Minibinder variants against a Sel1 repeat protein

The target was a Sel1 repeat family protein from Pseudomonadaceae.

Target sequence: MKSSTLQIAFFILSLTATKSFAEDNKLFEQANAAIKSGNCDTGIQILSELSSRNVPGALINLGNIYATGSCGEPDFGRADSLYKAAATLDVPIGHYQYGLLHFGDQSYDQDYDLVFKHWSRAFNQGMPIHYELSILYYKGLGTSKNPEKAESLLIEASSLGDEHAITLLNSFYQDKDGPLYKPEQ

Starting binder sequence: GKEERIMEIILEVLPGAEELKEKVSRLTDEELEELLERLEQYLQFYRSLKRNFKGSGDEEELVEDFRKKFSNYVKSFLKERIEEIERRRR

The predicted pose of the binder on its target:
Amino acid sequence: MKSSTLQIAFFILSLTATKSFAEDNKLFEQANAAIKSGNCDTGIQILSELSSRNVPGALINLGNIYATGSCGEPDFGRADSLYKAAATLDVPIGHYQYGLLHFGDQSYDQDYDLVFKHWSRAFNQGMPIHYELSILYYKGLGTSKNPEKAESLLIEASSLGDEHAITLLNSFYQDKDGPLYKPEQ
Amino acid sequence: GKEERIMEIILEVLPGAEELKEKVSRLTDEELEELLERLEQYLQFYRSLKRNFKGSGDEEELVEDFRKKFSNYVKSFLKERIEEIERRRR
Repeated sequence: MKSSTLQIAFFILSLTATKSFAEDNKLFEQANAAIKSGNCDTGIQILSELSSRNVPGALINLGNIYATGSCGEPDFGRADSLYKAAATLDVPIGHYQYGLLHFGDQSYDQDYDLVFKHWSRAFNQGMPIHYELSILYYKGLGTSKNPEKAESLLIEASSLGDEHAITLLNSFYQDKDGPLYKPEQ
Repeated sequence: GKEERIMEIILEVLPGAEELKEKVSRLTDEELEELLERLEQYLQFYRSLKRNFKGSGDEEELVEDFRKKFSNYVKSFLKERIEEIERRRR
């Protein structure tokens, strides 16, 4: 049986973690307010500190800043590292953004196996990225071509109110050379 | 049961949506299982948004955007299944 000193230390550690979480939330709010008011240097400094402690929201928001260059020049290498850290923490938006950075012909470092892996995880965590995942299945990017799965994803996306999914699904039905072609009748 | 868990999830994401209880009660056991499986996943994402973006200006926008999608999904699911039940009774 562990001594009462160890049980007290474990309890104190739990209280310290709670205080640290509340402090991190306050800093996160301050950083986001600084960014919104145009104080990029201050906001980035705070987000960098929070990111060094693996605060998920900070990893993602700082990654967005470097990916878009919203506070200067884009730095895709830093964005990649930050999104990867968020994905390692199993944060759905982190998985999504990490995959997005590697998606497409104009991506930083195209890797459709990585994209499919991380977007599938985000989707299984309930993130409604049916549209994006359907593209991977329809074209066989990081996975085997599965137009029926792409169709089912887009139908569910329609029930979520995703008008882009409706448009894409209709275009698949009208593509005379495609696997989902449906004559008008 | 499944019905009670479904309403618990709905009310956590959409406070004030008690009106949906009657429609949920009309679903078959298979439909309840299908809906519940999806709603548990959506609840996981909803809680992730609230946890990871609490205290930022992003939280309100992200959560509200998701609530709209969640509401659309639930209402569409219920409408489709209830309309199919009425069609068979004709």

All structures, and all effects of mutations on binding, were computed rather than measured.

Trial 1 changed the binder's serine 48 to threonine, in helix 3, and predicted affinity was far lower. Ser48 had rested against target Pro92, whereas Thr48 met target Leu100, with the binder in a different pose. Threonine adds just a methyl group, but it branches close to the backbone, where there may have been little room. The starting design remained the baseline.

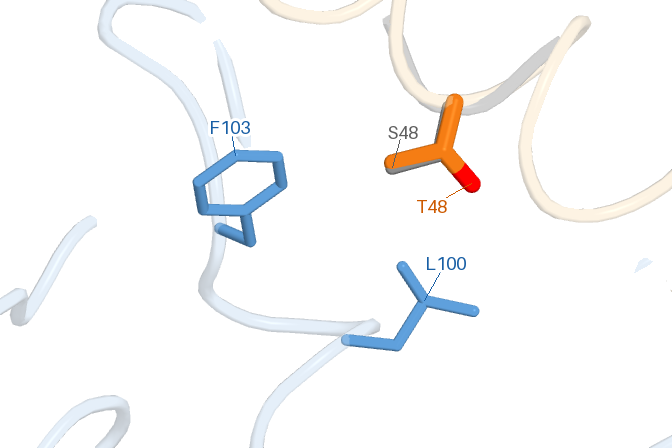
Serine 48 to threonine near target Leu100 and Phe103, with the old binder overlaid on the new pose (old side chain gray, new orange, target residues blue). In every panel, a dashed line is a polar contact in that particular model; a bond that most other predictions lack is treated as absent in the text.

Trial 2 combined serine 48 to threonine with tyrosine 73 to phenylalanine, in helix 4. The variant was predicted to bind much more weakly and was dropped. The pose again differed, with Thr48 against target Leu100. Tyr73 had lain against target Glu156 and Leu160 and shared a backbone hydrogen bond with Ser159, while Phe73 only grazed target His164. Since Thr48 alone had changed the pose, the cost of removing the tyrosine hydroxyl was unclear.

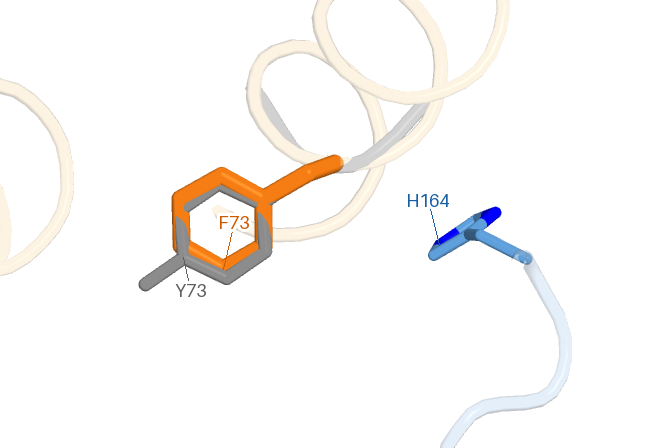
Tyrosine 73 to phenylalanine near target His164, with the old binder overlaid on the new pose.

In trial 3, phenylalanine 45 to asparagine made the modelled interaction far weaker. From helix 3, Phe45 had covered target Pro92, Ile93, Gly126, Met127 and Pro128, its backbone hydrogen-bonded to that of Gln125. With Asn45, the binder could not be placed reliably. A small polar amide was probably a poor substitute for a broad ring on this mostly nonpolar patch.

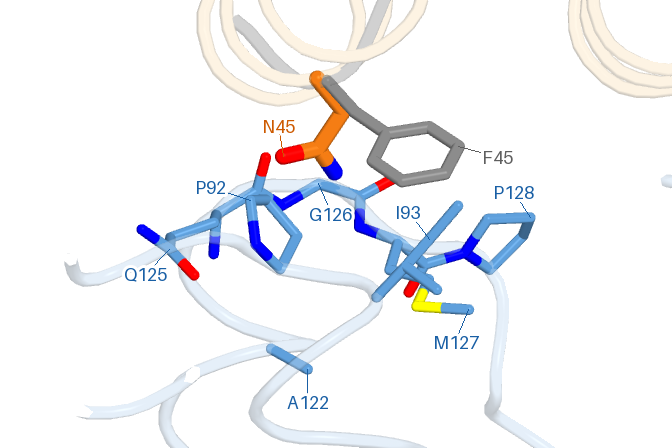
Phenylalanine 45 to asparagine, overlaid on the baseline pose near target Pro92, Ile93, Met127 and Pro128.

Trial 4 mutated serine 56 to tyrosine, in the loop between helices 3 and 4. Predicted affinity decreased, so serine stayed. Ser56 had sat against target Phe28, but Tyr56 only brushed Phe28, Glu29, Asn32 and Asn61. Although binder Phe53 gained a contact with target Gly57, the bulky tyrosine apparently found no snug place of its own.

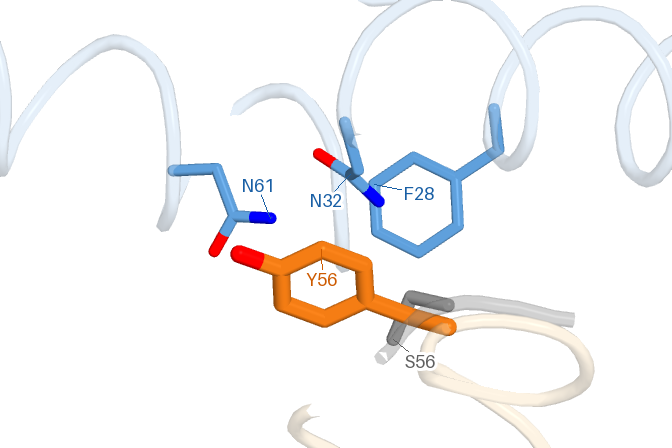
Serine 56 to tyrosine, with target Phe28, Asn32 and Asn61.

Trial 5, phenylalanine 53 to leucine in helix 3, left predicted affinity about the same. The ring's packing against target Ile60 and Ile93 gave way to light contacts with Phe28, Asn61 and Ile93. Meanwhile, the backbone of binder Gly55 gained a hydrogen bond to target Asn32, which may have offset the looser fit. The baseline was unchanged.

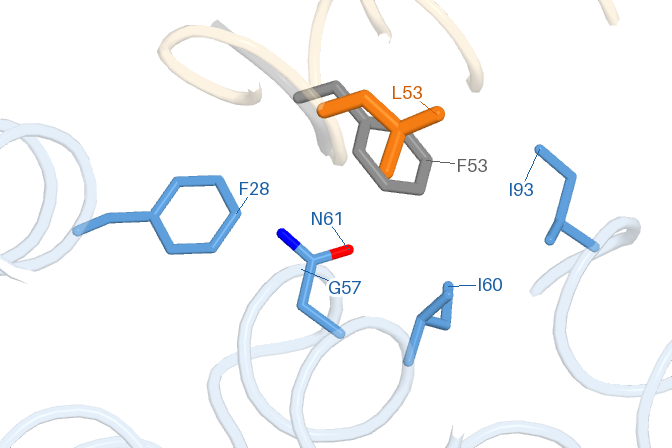
Phenylalanine 53 to leucine, with target Phe28, Ile60, Asn61 and Ile93.

Trial 6 paired tyrosine 42 to tryptophan with glycine 55 to asparagine. Together they were expected to hurt binding badly, and neither was kept. Tyr42, in helix 3, had leaned on target Gly126 and hydrogen-bonded to Glu156, while Gly55 in the loop had skimmed target Glu29. The variant had no dependable pose. Losing the hydroxyl or the flexibility of glycine could have been responsible, but the two were not separated.

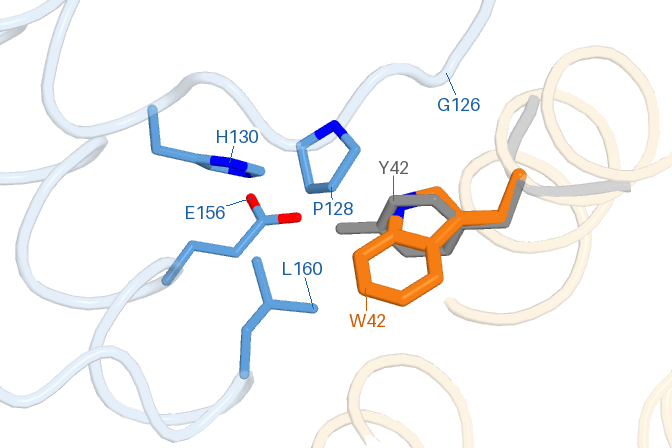
Tyrosine 42 to tryptophan, overlaid on the baseline pose near target Gly126, His130 and Glu156.

Trial 7 changed glutamine 41 to lysine, in helix 3. This variant was predicted to bind more tightly and became the baseline. Both side chains made only glancing contact with target Asn124, Gln125 and Gly126. The mutation added a positive charge at the edge of the interface, but the contacts did not explain the gain.

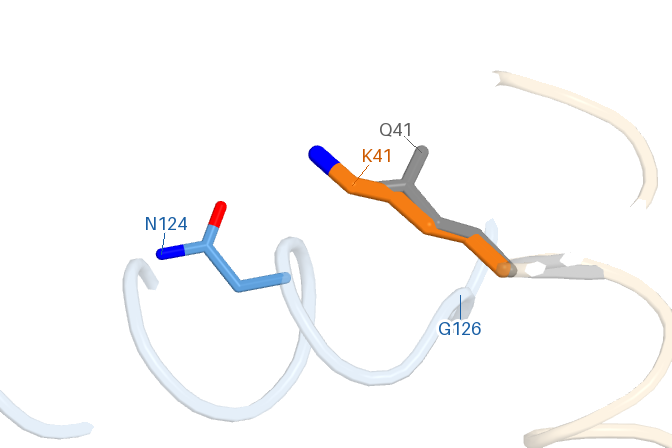
Glutamine 41 to lysine, with target Asn124 and Gly126.

Trial 8 brought together phenylalanine 45 to asparagine and lysine 69 to methionine, and predicted affinity decreased sharply. In the baseline, Phe45 covered the target's nonpolar patch and Lys69, in helix 4, lay against target Leu160. No trustworthy placement emerged for the variant. Asn45 had already had this effect alone, so little could be learned about Met69.

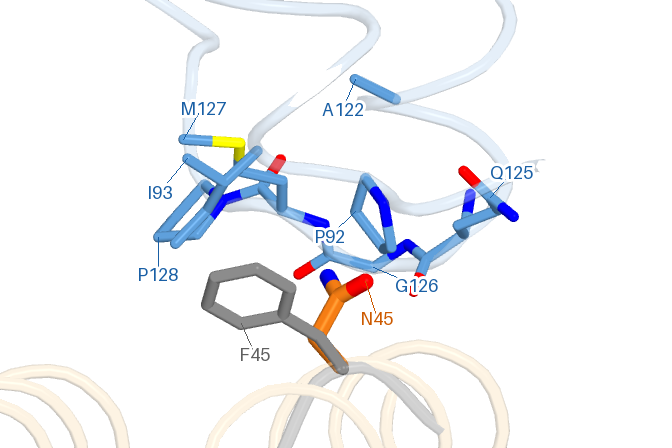
Phenylalanine 45 to asparagine, overlaid on the baseline pose near target Pro92, Ile93 and Gln125 through Pro128.

With lysine 41 to threonine in trial 9, the modelled interaction got much weaker. Thr41 kept the faint contacts with target Asn124, Gln125 and Gly126 and added one with Phe123, but the binder shifted. Threonine is short, branched and less suited to a helix than lysine or glutamine, which may have altered how helix 3 sat. Lys41 was retained.

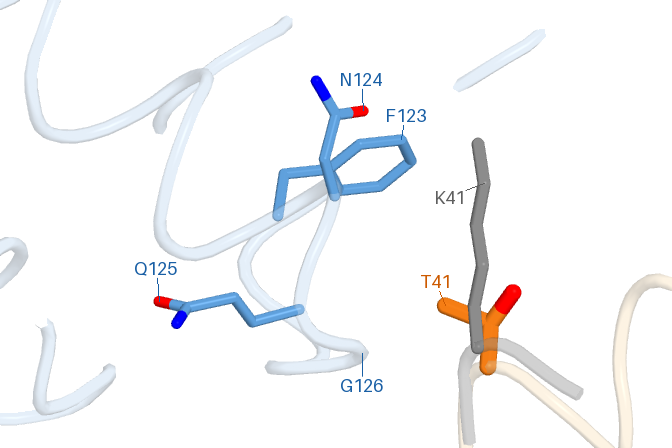
Lysine 41 to threonine, with target Phe123, Asn124, Gln125 and Gly126.

Trial 10 made two mutations in helix 4, phenylalanine 66 to glutamate and lysine 69 to glutamine. Predicted affinity was far lower, and the baseline stood. Phe66 had pressed against target Pro128 and Lys69 against target Leu160, whereas the variant's position was uncertain. A carboxylate would be a poor partner for a nonpolar proline ring, though either mutation could have contributed.

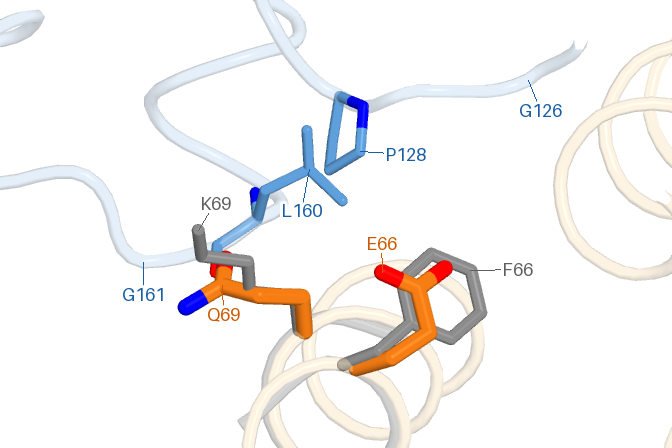
Phenylalanine 66 to glutamate and lysine 69 to glutamine, overlaid on the baseline pose near target Pro128 and Leu160.

Trial 11 introduced serine 48 to tyrosine and serine 56 to tyrosine. The pair was expected to hurt binding greatly and was set aside. Tyr48 reached target Val91 and Ile93 as well as Pro92, while Tyr56 traded serine's packing against target Phe28 and Asn32 for slight contact with Glu29 and Ala33. Binder Tyr42 gained contact with target Leu160, but Phe45 lost its backbone hydrogen bond to target Gln125, and Asn52 lost its packing against target Pro56. The added bulk seemed to make new contacts at the expense of seating helix 3.

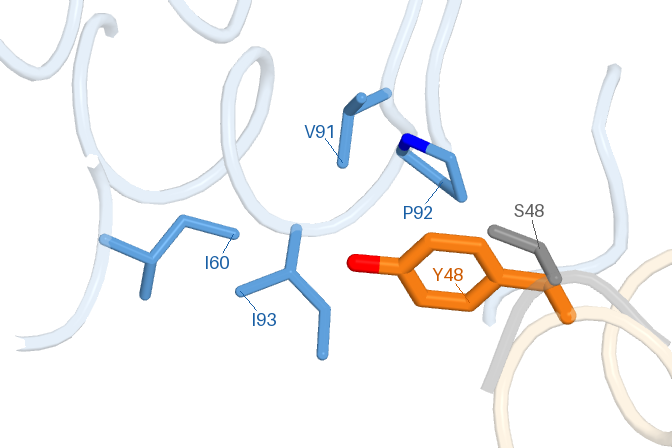
Serine 48 to tyrosine, with target Ile60, Val91, Pro92 and Ile93.

Trial 12 combined arginine 38 to lysine, in helix 3, with leucine 62 to methionine, in helix 4. Predicted affinity increased, and both entered the baseline. Lys38 preserved arginine's packing and salt bridge with target Glu156. Leu62 had made no consistent contact, whereas Met62 just reached target Ile93. A better-fitting charge pair or methionine's longer, flexible chain might have helped, but neither was tested alone.

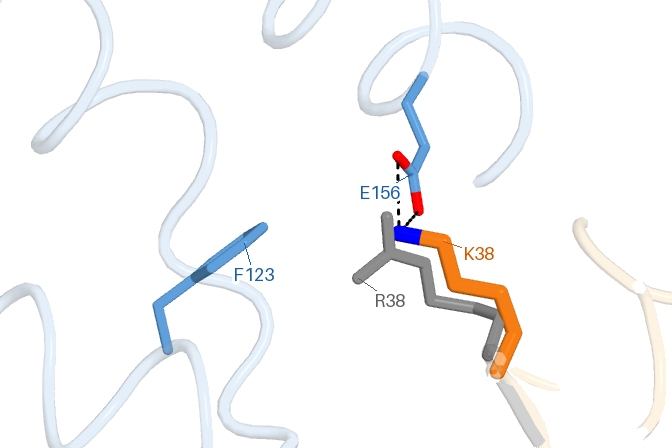
Arginine 38 to lysine, with target Phe123 and Glu156.

In trial 13, lysine 41 to arginine and phenylalanine 45 to tyrosine left the modelled interaction about as strong as before. Arg41 made the same light contacts as lysine, and Tyr45 kept both the packing across the nonpolar patch and the backbone hydrogen bond to target Gln125. Conserving the positive charge and the aromatic ring appeared sufficient. Neither mutation was carried forward.

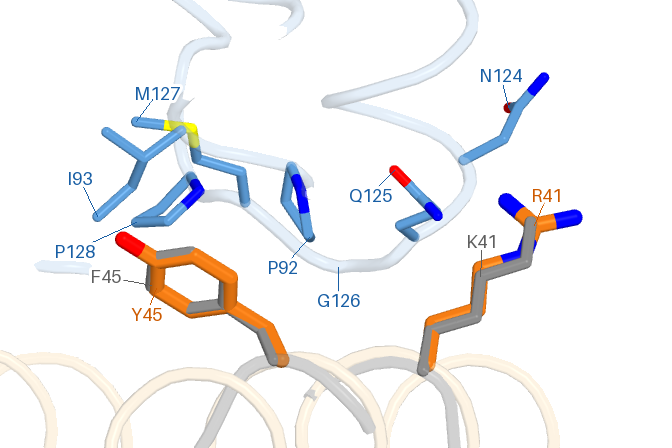
Lysine 41 to arginine and phenylalanine 45 to tyrosine, with target Pro92, Ile93 and Asn124 through Pro128.

Trial 14 changed phenylalanine 45 to leucine, and the binder was predicted to bind far more weakly. Where Phe45 had bridged target Pro92 and Ile93 to the loop from Gly126 to Pro128, Leu45 yielded no reliable complex. Taken with the asparagine and tyrosine variants, this suggested that hydrophobicity alone was insufficient and that the site needed a large, flat ring.

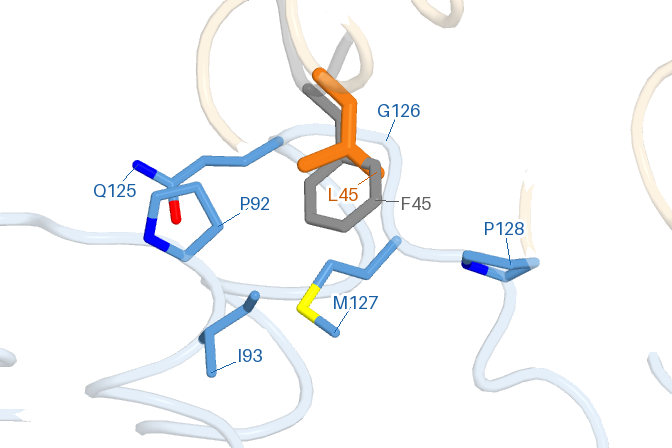
Phenylalanine 45 to leucine, overlaid on the baseline pose near target Pro92, Ile93, Met127 and Pro128.

Trial 15 paired glutamate 31 to asparagine, in helix 3, with glutamate 59 to tyrosine, in helix 4. Predicted affinity was higher, making this the new baseline. Neither position touched the target consistently before or after, although the backbone of binder Gly55 gained a hydrogen bond to target Asn32. Removing two negative charges may have acted indirectly. That bond had also appeared in trial 5 without a net gain, so it was at most a partial explanation.

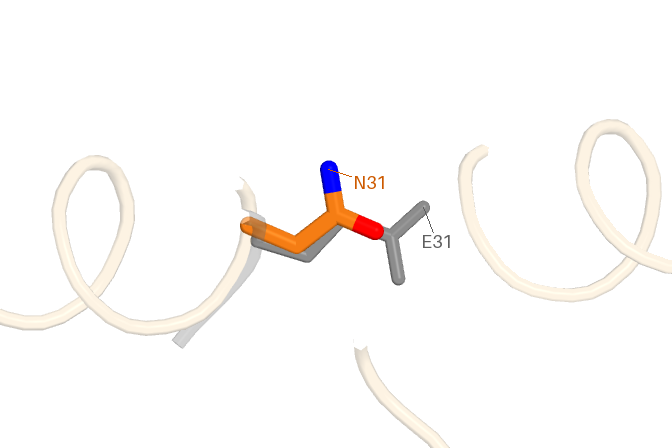
Glutamate 31 to asparagine, with no target residue near enough to draw.

Trial 16 mutated serine 48 to leucine and serine 76 to leucine, and the modelled interaction became much weaker. Leu48 still met target Pro92, and Leu76, in helix 4, still met target Ser159, but binder Lys69 lost the contact it made with target Pro128 in this baseline. The larger side chains may have propped the helices away from the surface. Both serines were kept.

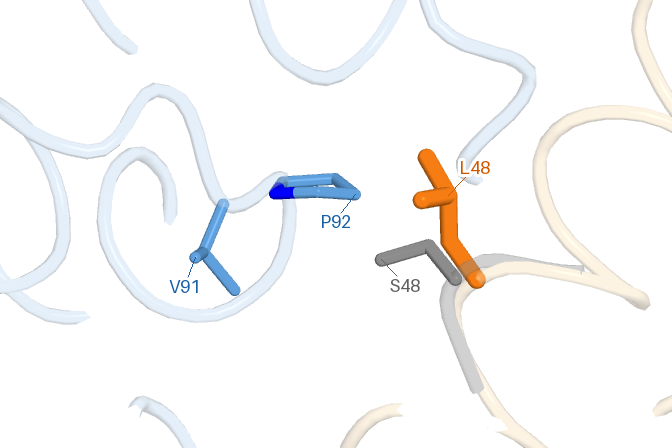
Serine 48 to leucine, with target Val91 and Pro92.

Trial 17 combined lysine 69 to alanine with serine 76 to threonine. Predicted affinity decreased steeply, and the baseline held. Lys69 had stretched across target Pro128 and Leu160, and Ser76 had rested on target Ser159; the variant could not be positioned with confidence. Alanine lacks the long hydrocarbon stem that lysine offers for packing, and threonine may have crowded its neighbor, but their effects were not isolated.

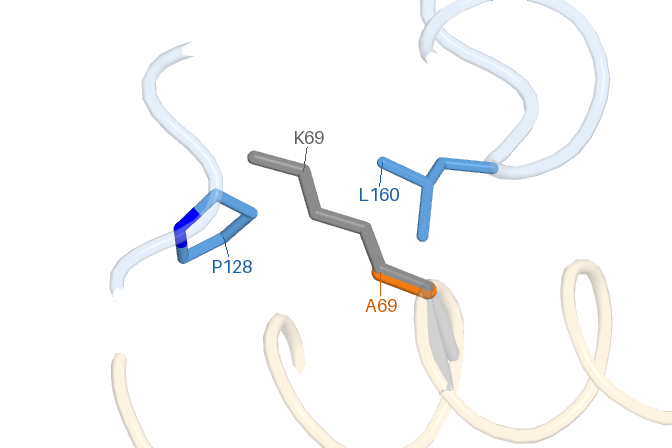
Lysine 69 to alanine, overlaid on the baseline pose near target Pro128 and Leu160.

The best design overall came from trial 15 and was predicted to bind far more tightly than the start, with a confidently modelled interface. It carried glutamate 31 to asparagine, arginine 38 to lysine, glutamine 41 to lysine, glutamate 59 to tyrosine and leucine 62 to methionine.

Final binder sequence: GKEERIMEIILEVLPGAEELKEKVSRLTDENLEELLEKLEKYLQFYRSLKRNFKGSGDYEEMVEDFRKKFSNYVKSFLKERIEEIERRRR

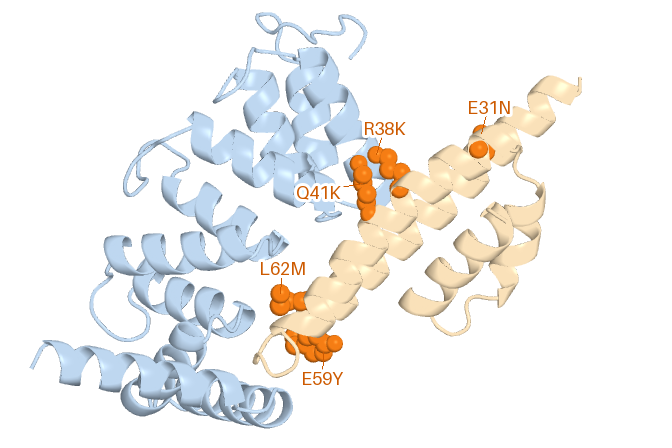
The final complex, with the target pale blue, the binder pale orange and side chains that differ from the start as orange spheres.

For this target, the predictions favored a binder that presented helices 3 and 4, with an aromatic ring at position 45 over target Pro92, Ile93 and Gly126 through Pro128. Binder Phe66 and Lys69 extended the packing over target Pro128 and Leu160, while a positive residue at 38 and Tyr42 engaged target Glu156. Binder Asn72 and Tyr73 added packing and hydrogen bonds around target Ser159 and Leu160. Position 53 accepted phenylalanine or leucine. The predicted gains came from around this core: a long, positive side chain at 41, Lys38 together with Met62, and Asn31 together with Tyr59.

The predictions also favored small serines at binder positions 48 and 56, and argued against threonine at 41 or losing the ring at 45. On the less certain evidence of paired mutations, they disfavored enlarging Ser76 or replacing Tyr42, Gly55, Phe66 or Lys69.